Replacements in a minibinder against an archaeal HTH cro/C1-type domain-containing protein

The binder covered a mostly helical surface of its target, an archaeal HTH cro/C1-type domain-containing protein, where tyrosines, a proline and a leucine lay among glutamines and charged side chains.

Target sequence: MQMLCEKLAKFSIPAVRIAVSDTLYGNYKFSQETIASKLGVAQPAVYKYLRGKYSERVSMVTNFIKSNGIHEPIAKAIISGSDTLKVQEMIERLASSRKVSAYCNSLIKSGK

Starting minibinder, 82 residues: NLSASEIKAEYERQAENLRALIERVKASNLSEEQKSELIEYLEDQIKDAENREDESPDVEFPIDNYPGAARYVEKQIEAAEQ

Structure prediction before any mutation:
Amino acid sequence: MQMLCEKLAKFSIPAVRIAVSDTLYGNYKFSQETIASKLGVAQPAVYKYLRGKYSERVSMVTNFIKSNGIHEPIAKAIISGSDTLKVQEMIERLASSRKVSAYCNSLIKSGK
Amino acid sequence: NLSASEIKAEYERQAENLRALIERVKASNLSEEQKSELIEYLEDQIKDAENREDESPDVEFPIDNYPGAARYVEKQIEAAEQ
């Protein structure tokens, strides 16, 4: 049973989406509707990402991603016109990467 | 070239439009779970509009957001009717 891996994905996938959303909205002035389309998520989810409506653990993983620039290749791919399927593949790969998974695991061990 | 009072009045108009849309959600064919999710989404938008204290003239984000939220919810209602 891979319950720990499933828990990591519950934090890391949203965290990558939030980091990308913050970049697209803040730096490139994309509307929430456009961000939702580019990420392949429902528009209310993007609203929650941009308004900080998520857990402290997701916030910590998001800050880790932003501090390390881990989200930047995805933001660049969206700006360059990559389709939604490609973007989703990049998000999943990054969210499950060794670096992000190790950070998420360290948070779980510390009780955060 | 809107004044601060004109911007505030526009936020209030958008909040009233969203309240009317909440009533349409309640009356729709959506499931109770979908109604709850959409009403919460719209109520958050209304709260943001009514509690807005940043009157910066170059911030178009909140005003544009409310019509976008309305369009999204209207599409969900229409989809449930098909």
């Amino acid at each position: 049973m891979q319950m720990l891996c499933e828990k990591l994905a519950k934090f890391s996938i949203p965290a990558v989406r939030i980091a990308v959303s913050d970049t697209l909205y803040g730096n490139y002035k994309f509307s929430q509707e456009t961000i939702a389309s580019k990420l392949g998520v429902a528009q209310p989810a993007v609203y929650k990402y941009l308004r900080g409506k998520y857990s402290e653990r997701v916030s910590m993983v998001t800050n880790f991603i932003k501090s390390n620039g881990i989200h930047e290749p995805i933001a660049k791919a969206i700006i360059s016109g990559s389709d939604t399927l490609k973007v989703q593949e990049m998000i999943e790969r990054l969210a499950s990467s060794r670096k992000v998974s190790a950070y998420c695991n360290s948070l779980i061990k510390s009780g955060k | 070239n809107l004044s601060a009072s004109e911007i505030k009045a526009e936020y209030e108009r958008q909040a009233e439009n969203l309240r009317a849309l909440i009533e349409r959600v309640k009356a729709s064919n959506l499931s109770e779970e979908q109604k709850s999710e959409l009403i919460e989404y719209l109520e958050d938008q209304i709260k943001d509009a009514e509690n807005r204290e940043d009157e910066s003239p170059d911030v178009e984000f909140p005003i544009d957001n409310y019509p976008g939220a309305a369009r999204y919810v209207e599409k969900q209602i229409e989809a449930a009717e098909q």

From the binder's second helix, Tyr41 rested on target Pro44 and Tyr47. Binder Asp44, Gln45 and Asp48 also met that tyrosine, and the aspartates formed salt bridges to target Lys53 and Arg51, respectively. In the following loop, Phe61 lay against target Gln32 and Leu50. From the third helix, Asn65 hydrogen-bonded to target Gln32, the Gly68 backbone bonded to target Gln43, Arg71 paired with target Glu33, and Tyr72 covered target Gln43 and Pro44.

Every structure and binding outcome here was computed rather than measured. Each design was built on and compared with the best so far, called the reference.

The predicted binding outlook for Phe61Ile with Tyr72Phe was negative. The binder gave up a ring against target Gln32 and Leu50 and a hydroxyl near target Gln43. No reliable complex was modelled, and either replacement could have been responsible.

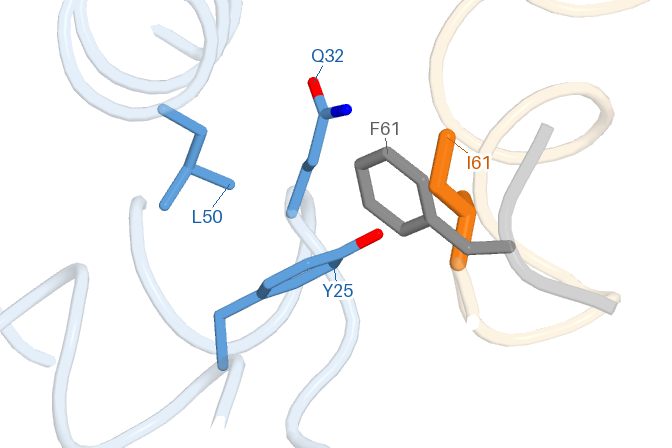
Binder Phe61Ile, with the old side chain in gray, the new in orange, and target Tyr25, Gln32 and Leu50 in blue. Dashes in these pictures mark polar contacts in a single prediction; the description keeps to bonds found in a majority of the models.

In the Asp48Arg and Arg71His variant, predicted recognition of the target was poorer. Its placement was uncertain, but both original salt bridges were probably compromised: arginine would face the like-charged target Arg51, and a shorter, mostly neutral histidine would pair poorly with target Glu33.

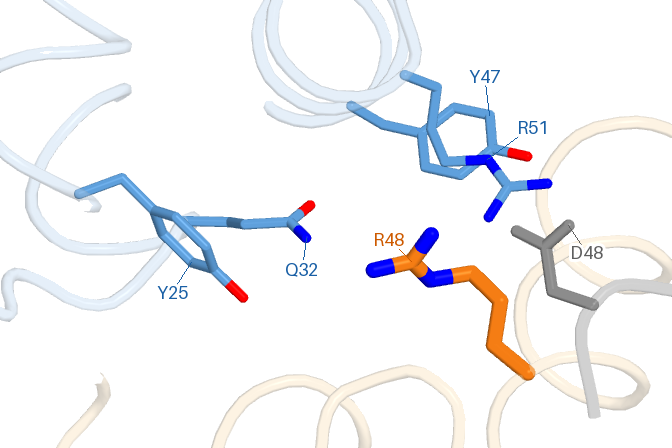
Binder Asp48Arg with target Tyr25, Gln32, Tyr47 and Arg51.

With Tyr41Met and Asp48Trp, computed recognition was poorer than in the reference. No dependable pose emerged. The cost may have come from losing the ring on target Pro44 and Tyr47, the carboxylate that engaged target Tyr47 and Arg51, or both.

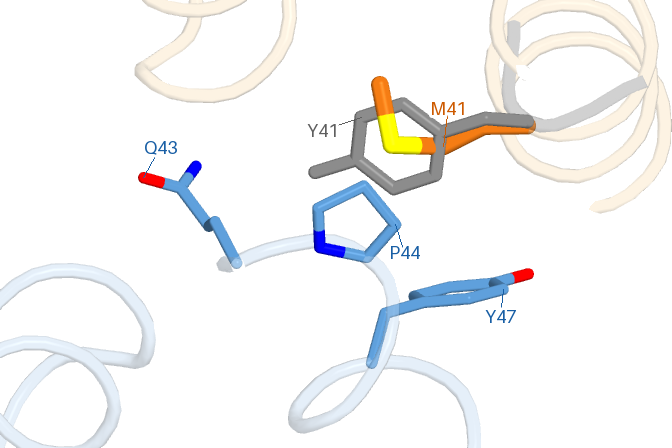
Binder Tyr41Met, laid onto the earlier pose, with target Gln43, Pro44 and Tyr47.

Gln45Tyr was expected to weaken the complex. The glutamine had lain against target Tyr47, and a bulky, rigid ring may not have fitted there, though the model was too uncertain to show this. The starting design remained the reference.

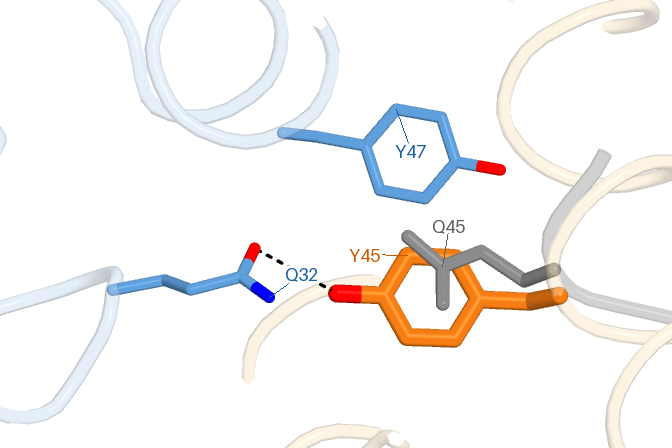
Binder Gln45Tyr beside target Gln32 and Tyr47.

For Asp44Gly, the predicted outlook was positive, and this design became the reference. Glycine gave up the salt bridge to target Lys53 and only grazed target Tyr47. Elsewhere, binder Tyr41 settled against target Gln43, binder Gln45 hydrogen-bonded to target Gln32, and binder Pro62 reached target Tyr25. Removing the side chain may have let the helix seat more closely.

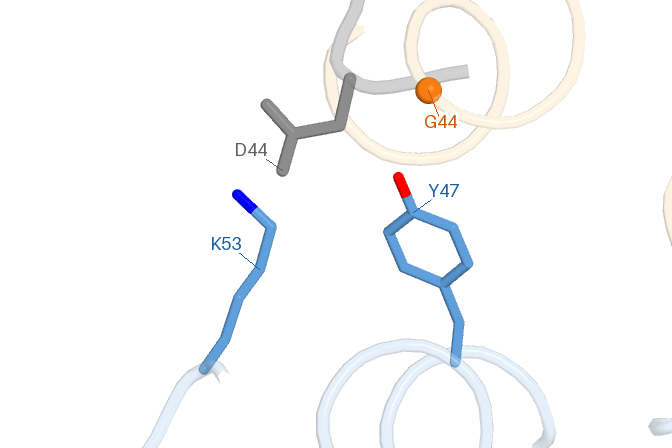
Binder Asp44Gly with target Tyr47 and Lys53.

In the Tyr41Lys and Gln45Met variant, modelled recognition was far poorer, with no trustworthy pose. The tyrosine had hydrogen-bonded to target Gln43 and covered target Pro44 and Tyr47, a role that a flexible, charged lysine would probably fill badly. Methionine also could not keep the glutamine's hydrogen bond to target Gln32.

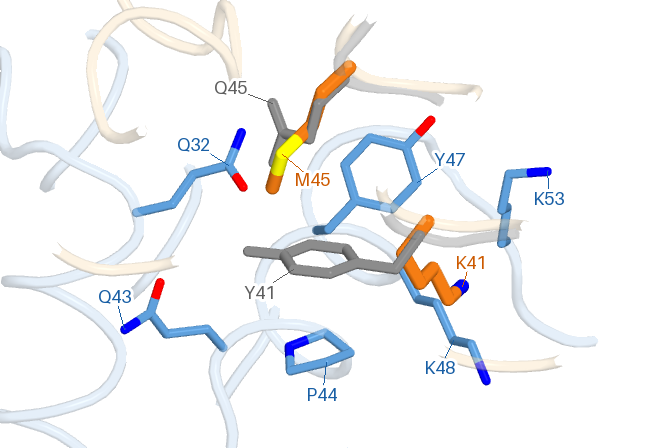
Binder Tyr41Lys and Gln45Met, laid onto the earlier pose, with target Gln32, Gln43, Pro44, Tyr47, Lys48 and Lys53.

With Tyr72Gln, predicted recognition fell far below that of the reference. The ring had spanned target Ala42, Gln43 and Pro44, and without it the binder could not be placed reliably. Glutamine probably offered too little flat, nonpolar surface.

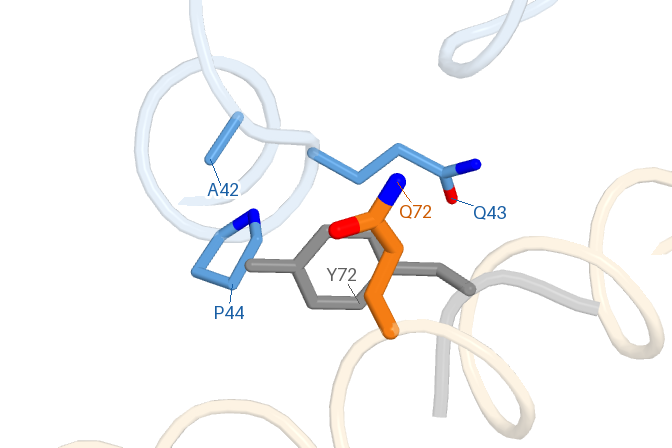
Binder Tyr72Gln with target Ala42, Gln43 and Pro44.

Tyr72Asn was expected to weaken the complex greatly. Again no convincing arrangement was found. This still shorter amide presumably could not cover target Ala42, Gln43 and Pro44 either, suggesting that hydrogen-bonding ability was no substitute for the ring.

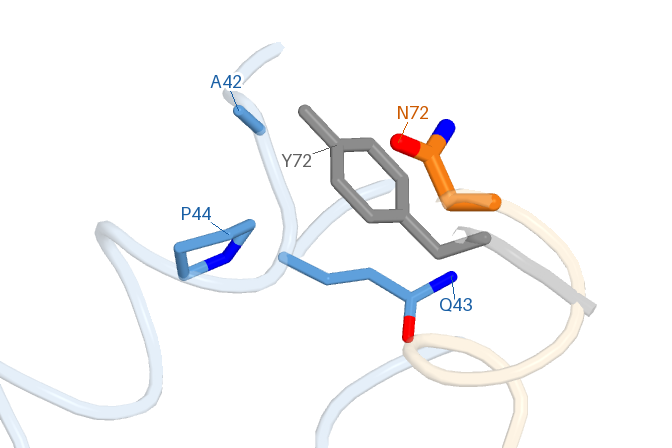
Binder Tyr72Asn, laid onto the earlier pose, with target Ala42, Gln43 and Pro44.

The computed outlook for Tyr41Asp with Asp58Lys was strongly negative, and the pose was unresolved. Binder loop residue Asp58 had made no lasting target contact. The likelier cause was therefore the exchange of a ring for a small acid over target Pro44 and Tyr47, although the pair was not separated.

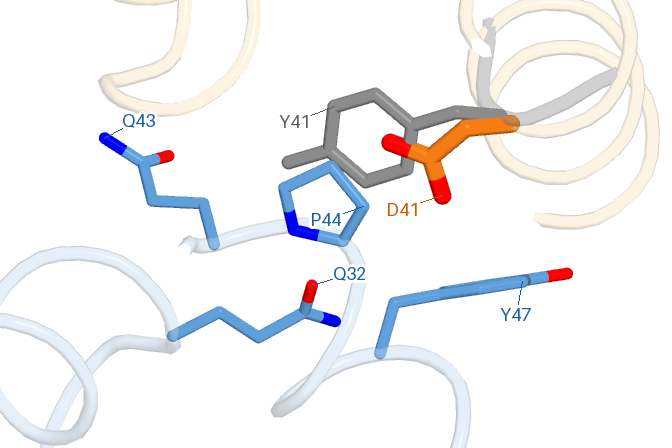
Binder Tyr41Asp, laid onto the earlier pose, with target Gln32, Gln43, Pro44 and Tyr47.

In the Phe61Trp variant, predicted recognition was essentially unchanged, and the replacement was not kept. Phenylalanine had leaned on target Tyr25, while the larger indole also reached target Gln32, Leu50 and Arg51. The contacts did not explain why this wider coverage brought no gain.

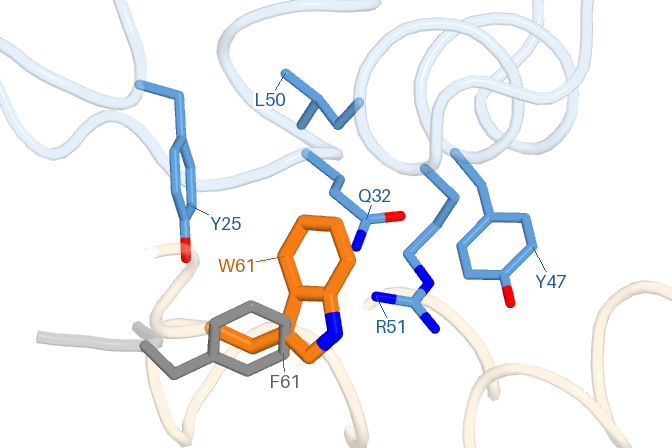
Binder Phe61Trp with target Tyr25, Gln32, Tyr47, Leu50 and Arg51.

With Asn65Asp and Lys75Arg in the third helix, predicted recognition was greatly improved over the reference, and both were carried forward. Aspartate kept the hydrogen bond to the backbone of target Gln32 and added one to its side chain, as suits a strong acceptor. Arginine hydrogen-bonded to target Gln43, whereas lysine had held no stable contact. Binder Asp48 and Phe61 also gained contacts with target Tyr47. Neither replacement could be credited alone.

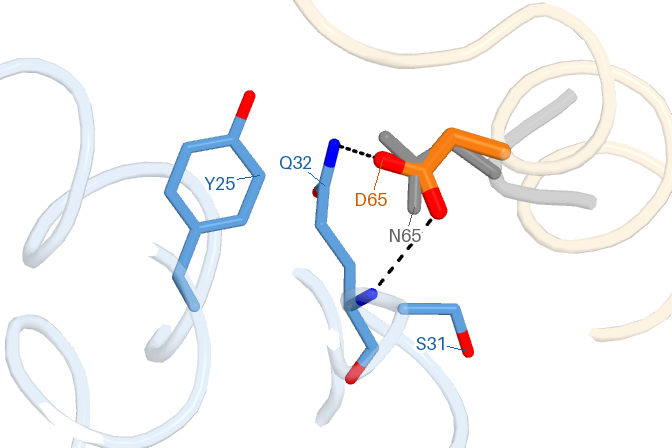
Binder Asn65Asp with target Tyr25, Ser31 and Gln32.

Glu81Asn was expected to leave the complex about as strong as before. Near the end of the binder's third helix, neither side chain engaged the target consistently, which probably explained the result. Glutamate was retained.

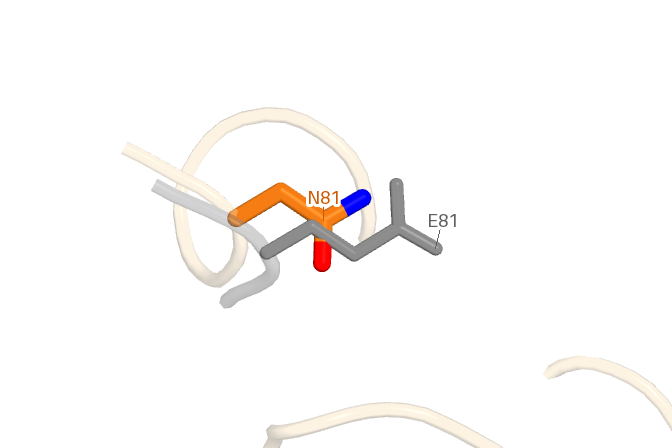
Binder Glu81Asn, with no target residue close enough to be drawn.

For Glu55Lys with Asp65His, the predicted outlook was strongly negative, and no reliable pose remained. Binder loop residue Glu55 had lacked a regular target partner, while Asp65 had held both backbone and side chain of target Gln32. A bulkier imidazole probably could not reproduce that geometry, though the charge reversal may have contributed.

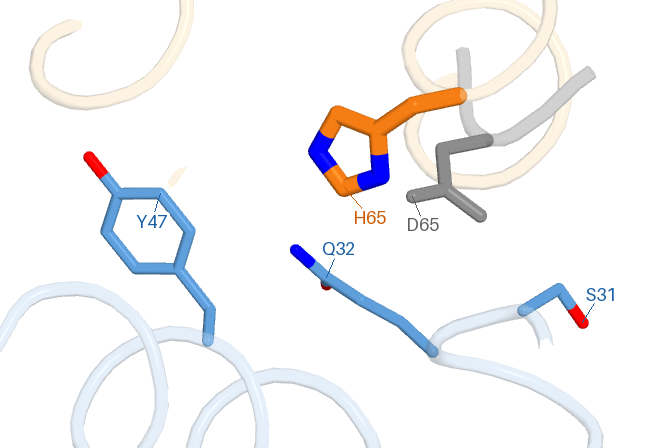
Binder Asp65His with target Ser31, Gln32 and Tyr47.

In the Gln45Met and Phe61Leu variant, modelled recognition was better, making it the reference. Methionine stayed against target Tyr47, a plausible partner for a flexible thioether, but lost the hydrogen bond to target Gln32. Binder Tyr41 bonded to that glutamine instead and stopped packing against target Gln43. Leucine kept contact with target Tyr47 and Arg51, left target Gln32 and Leu50, and bonded to target Tyr25 through its backbone. Since methionine was acceptable here, lysine looked the likelier problem in the earlier Tyr41Lys and Gln45Met pair.

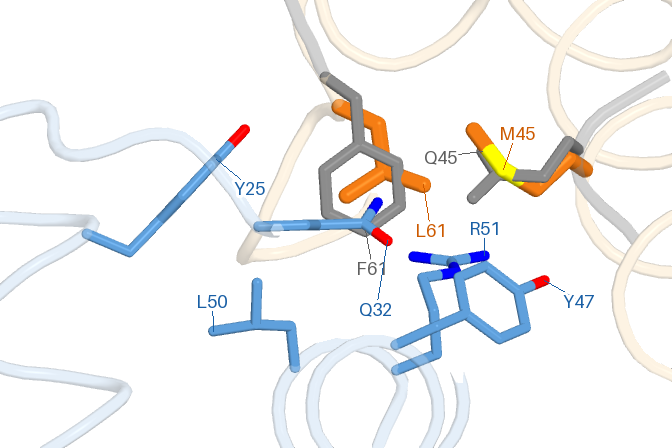
Binder Phe61Leu and Gln45Met with target Tyr25, Gln32, Tyr47, Leu50 and Arg51.

With Leu61Phe and Pro62Ser, computed recognition improved over the reference, and both were kept. The restored ring added packing against target Tyr25 and Leu50. Proline had rested on target Tyr25, whereas serine made a backbone hydrogen bond to it, perhaps helped by a freer loop. Binder Asp65 also bonded to that tyrosine, and binder Glu40 paired with target Lys53. Hydrogen bonds from binder Tyr41 to target Gln32 and from the binder's Glu60 backbone to target Tyr25 were lost.

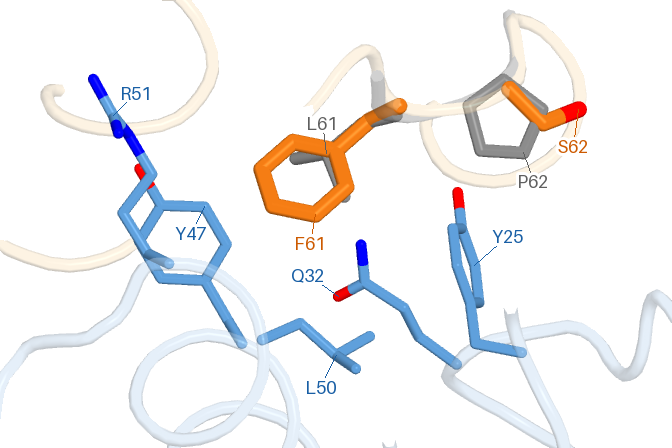
Binder Leu61Phe and Pro62Ser with target Tyr25, Gln32, Tyr47, Leu50 and Arg51.

Tyr41Phe with Arg75Lys was expected to leave binding about the same, and the pair was not adopted. Phenylalanine still covered target Pro44 and Tyr47, suggesting that the hydroxyl was dispensable. Lysine lost the arginine's links to target Glu33 and Gln43, while binder Val59 gained contact with target Arg51. Those links were apparently not essential in this setting.

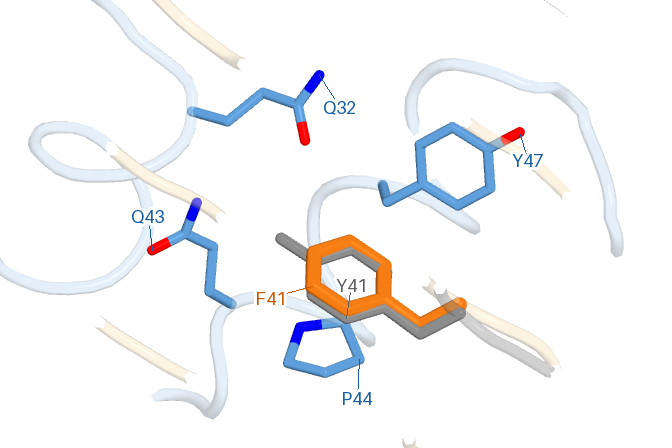
Binder Tyr41Phe with target Gln32, Gln43, Pro44 and Tyr47.

The best design carried Asp44Gly, Gln45Met, Pro62Ser, Asn65Asp and Lys75Arg. It had a confidently modelled interface and was predicted to bind far better than the start.

Final sequence: NLSASEIKAEYERQAENLRALIERVKASNLSEEQKSELIEYLEGMIKDAENREDESPDVEFSIDDYPGAARYVERQIEAAEQ

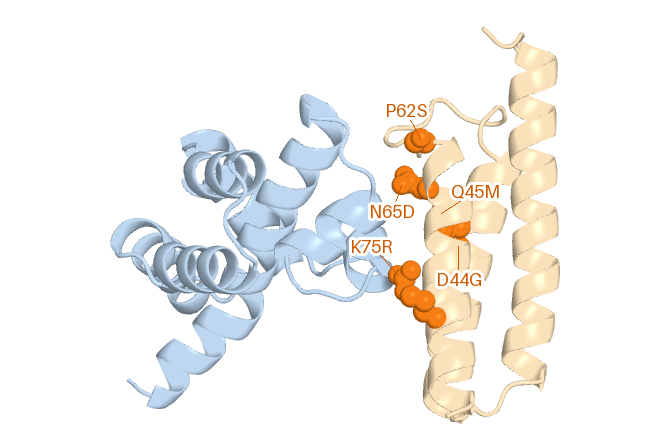
The final complex, with the target pale blue, the binder pale orange, and side chains that differ from the start as orange spheres.

The predictions favored aromatic rings at binder positions 41 and 72, around target Gln43, Pro44 and Tyr47, and a hydrophobic residue at 61, where phenylalanine, tryptophan and leucine were each accommodated. Against target Tyr47 they favored glycine at binder position 44, the only gain isolated to a single replacement, with flexible methionine beside it at 45.

Around this packing, the favored binder offered Asp65 to target Tyr25 and Gln32, the Ser62 and Gly68 backbones to target Tyr25 and Gln43, acids at 40 and 48 to target Lys53 and Arg51, and arginines at 71 and 75 to target Glu33. In the binder, the predictions disfavored amides at 72 and tyrosine at 45. On the less certain evidence of paired replacements, they also disfavored nonaromatic residues at 41, histidine at 65, isoleucine at 61 combined with phenylalanine at 72, and loss of the complementary charges at 48 and 71.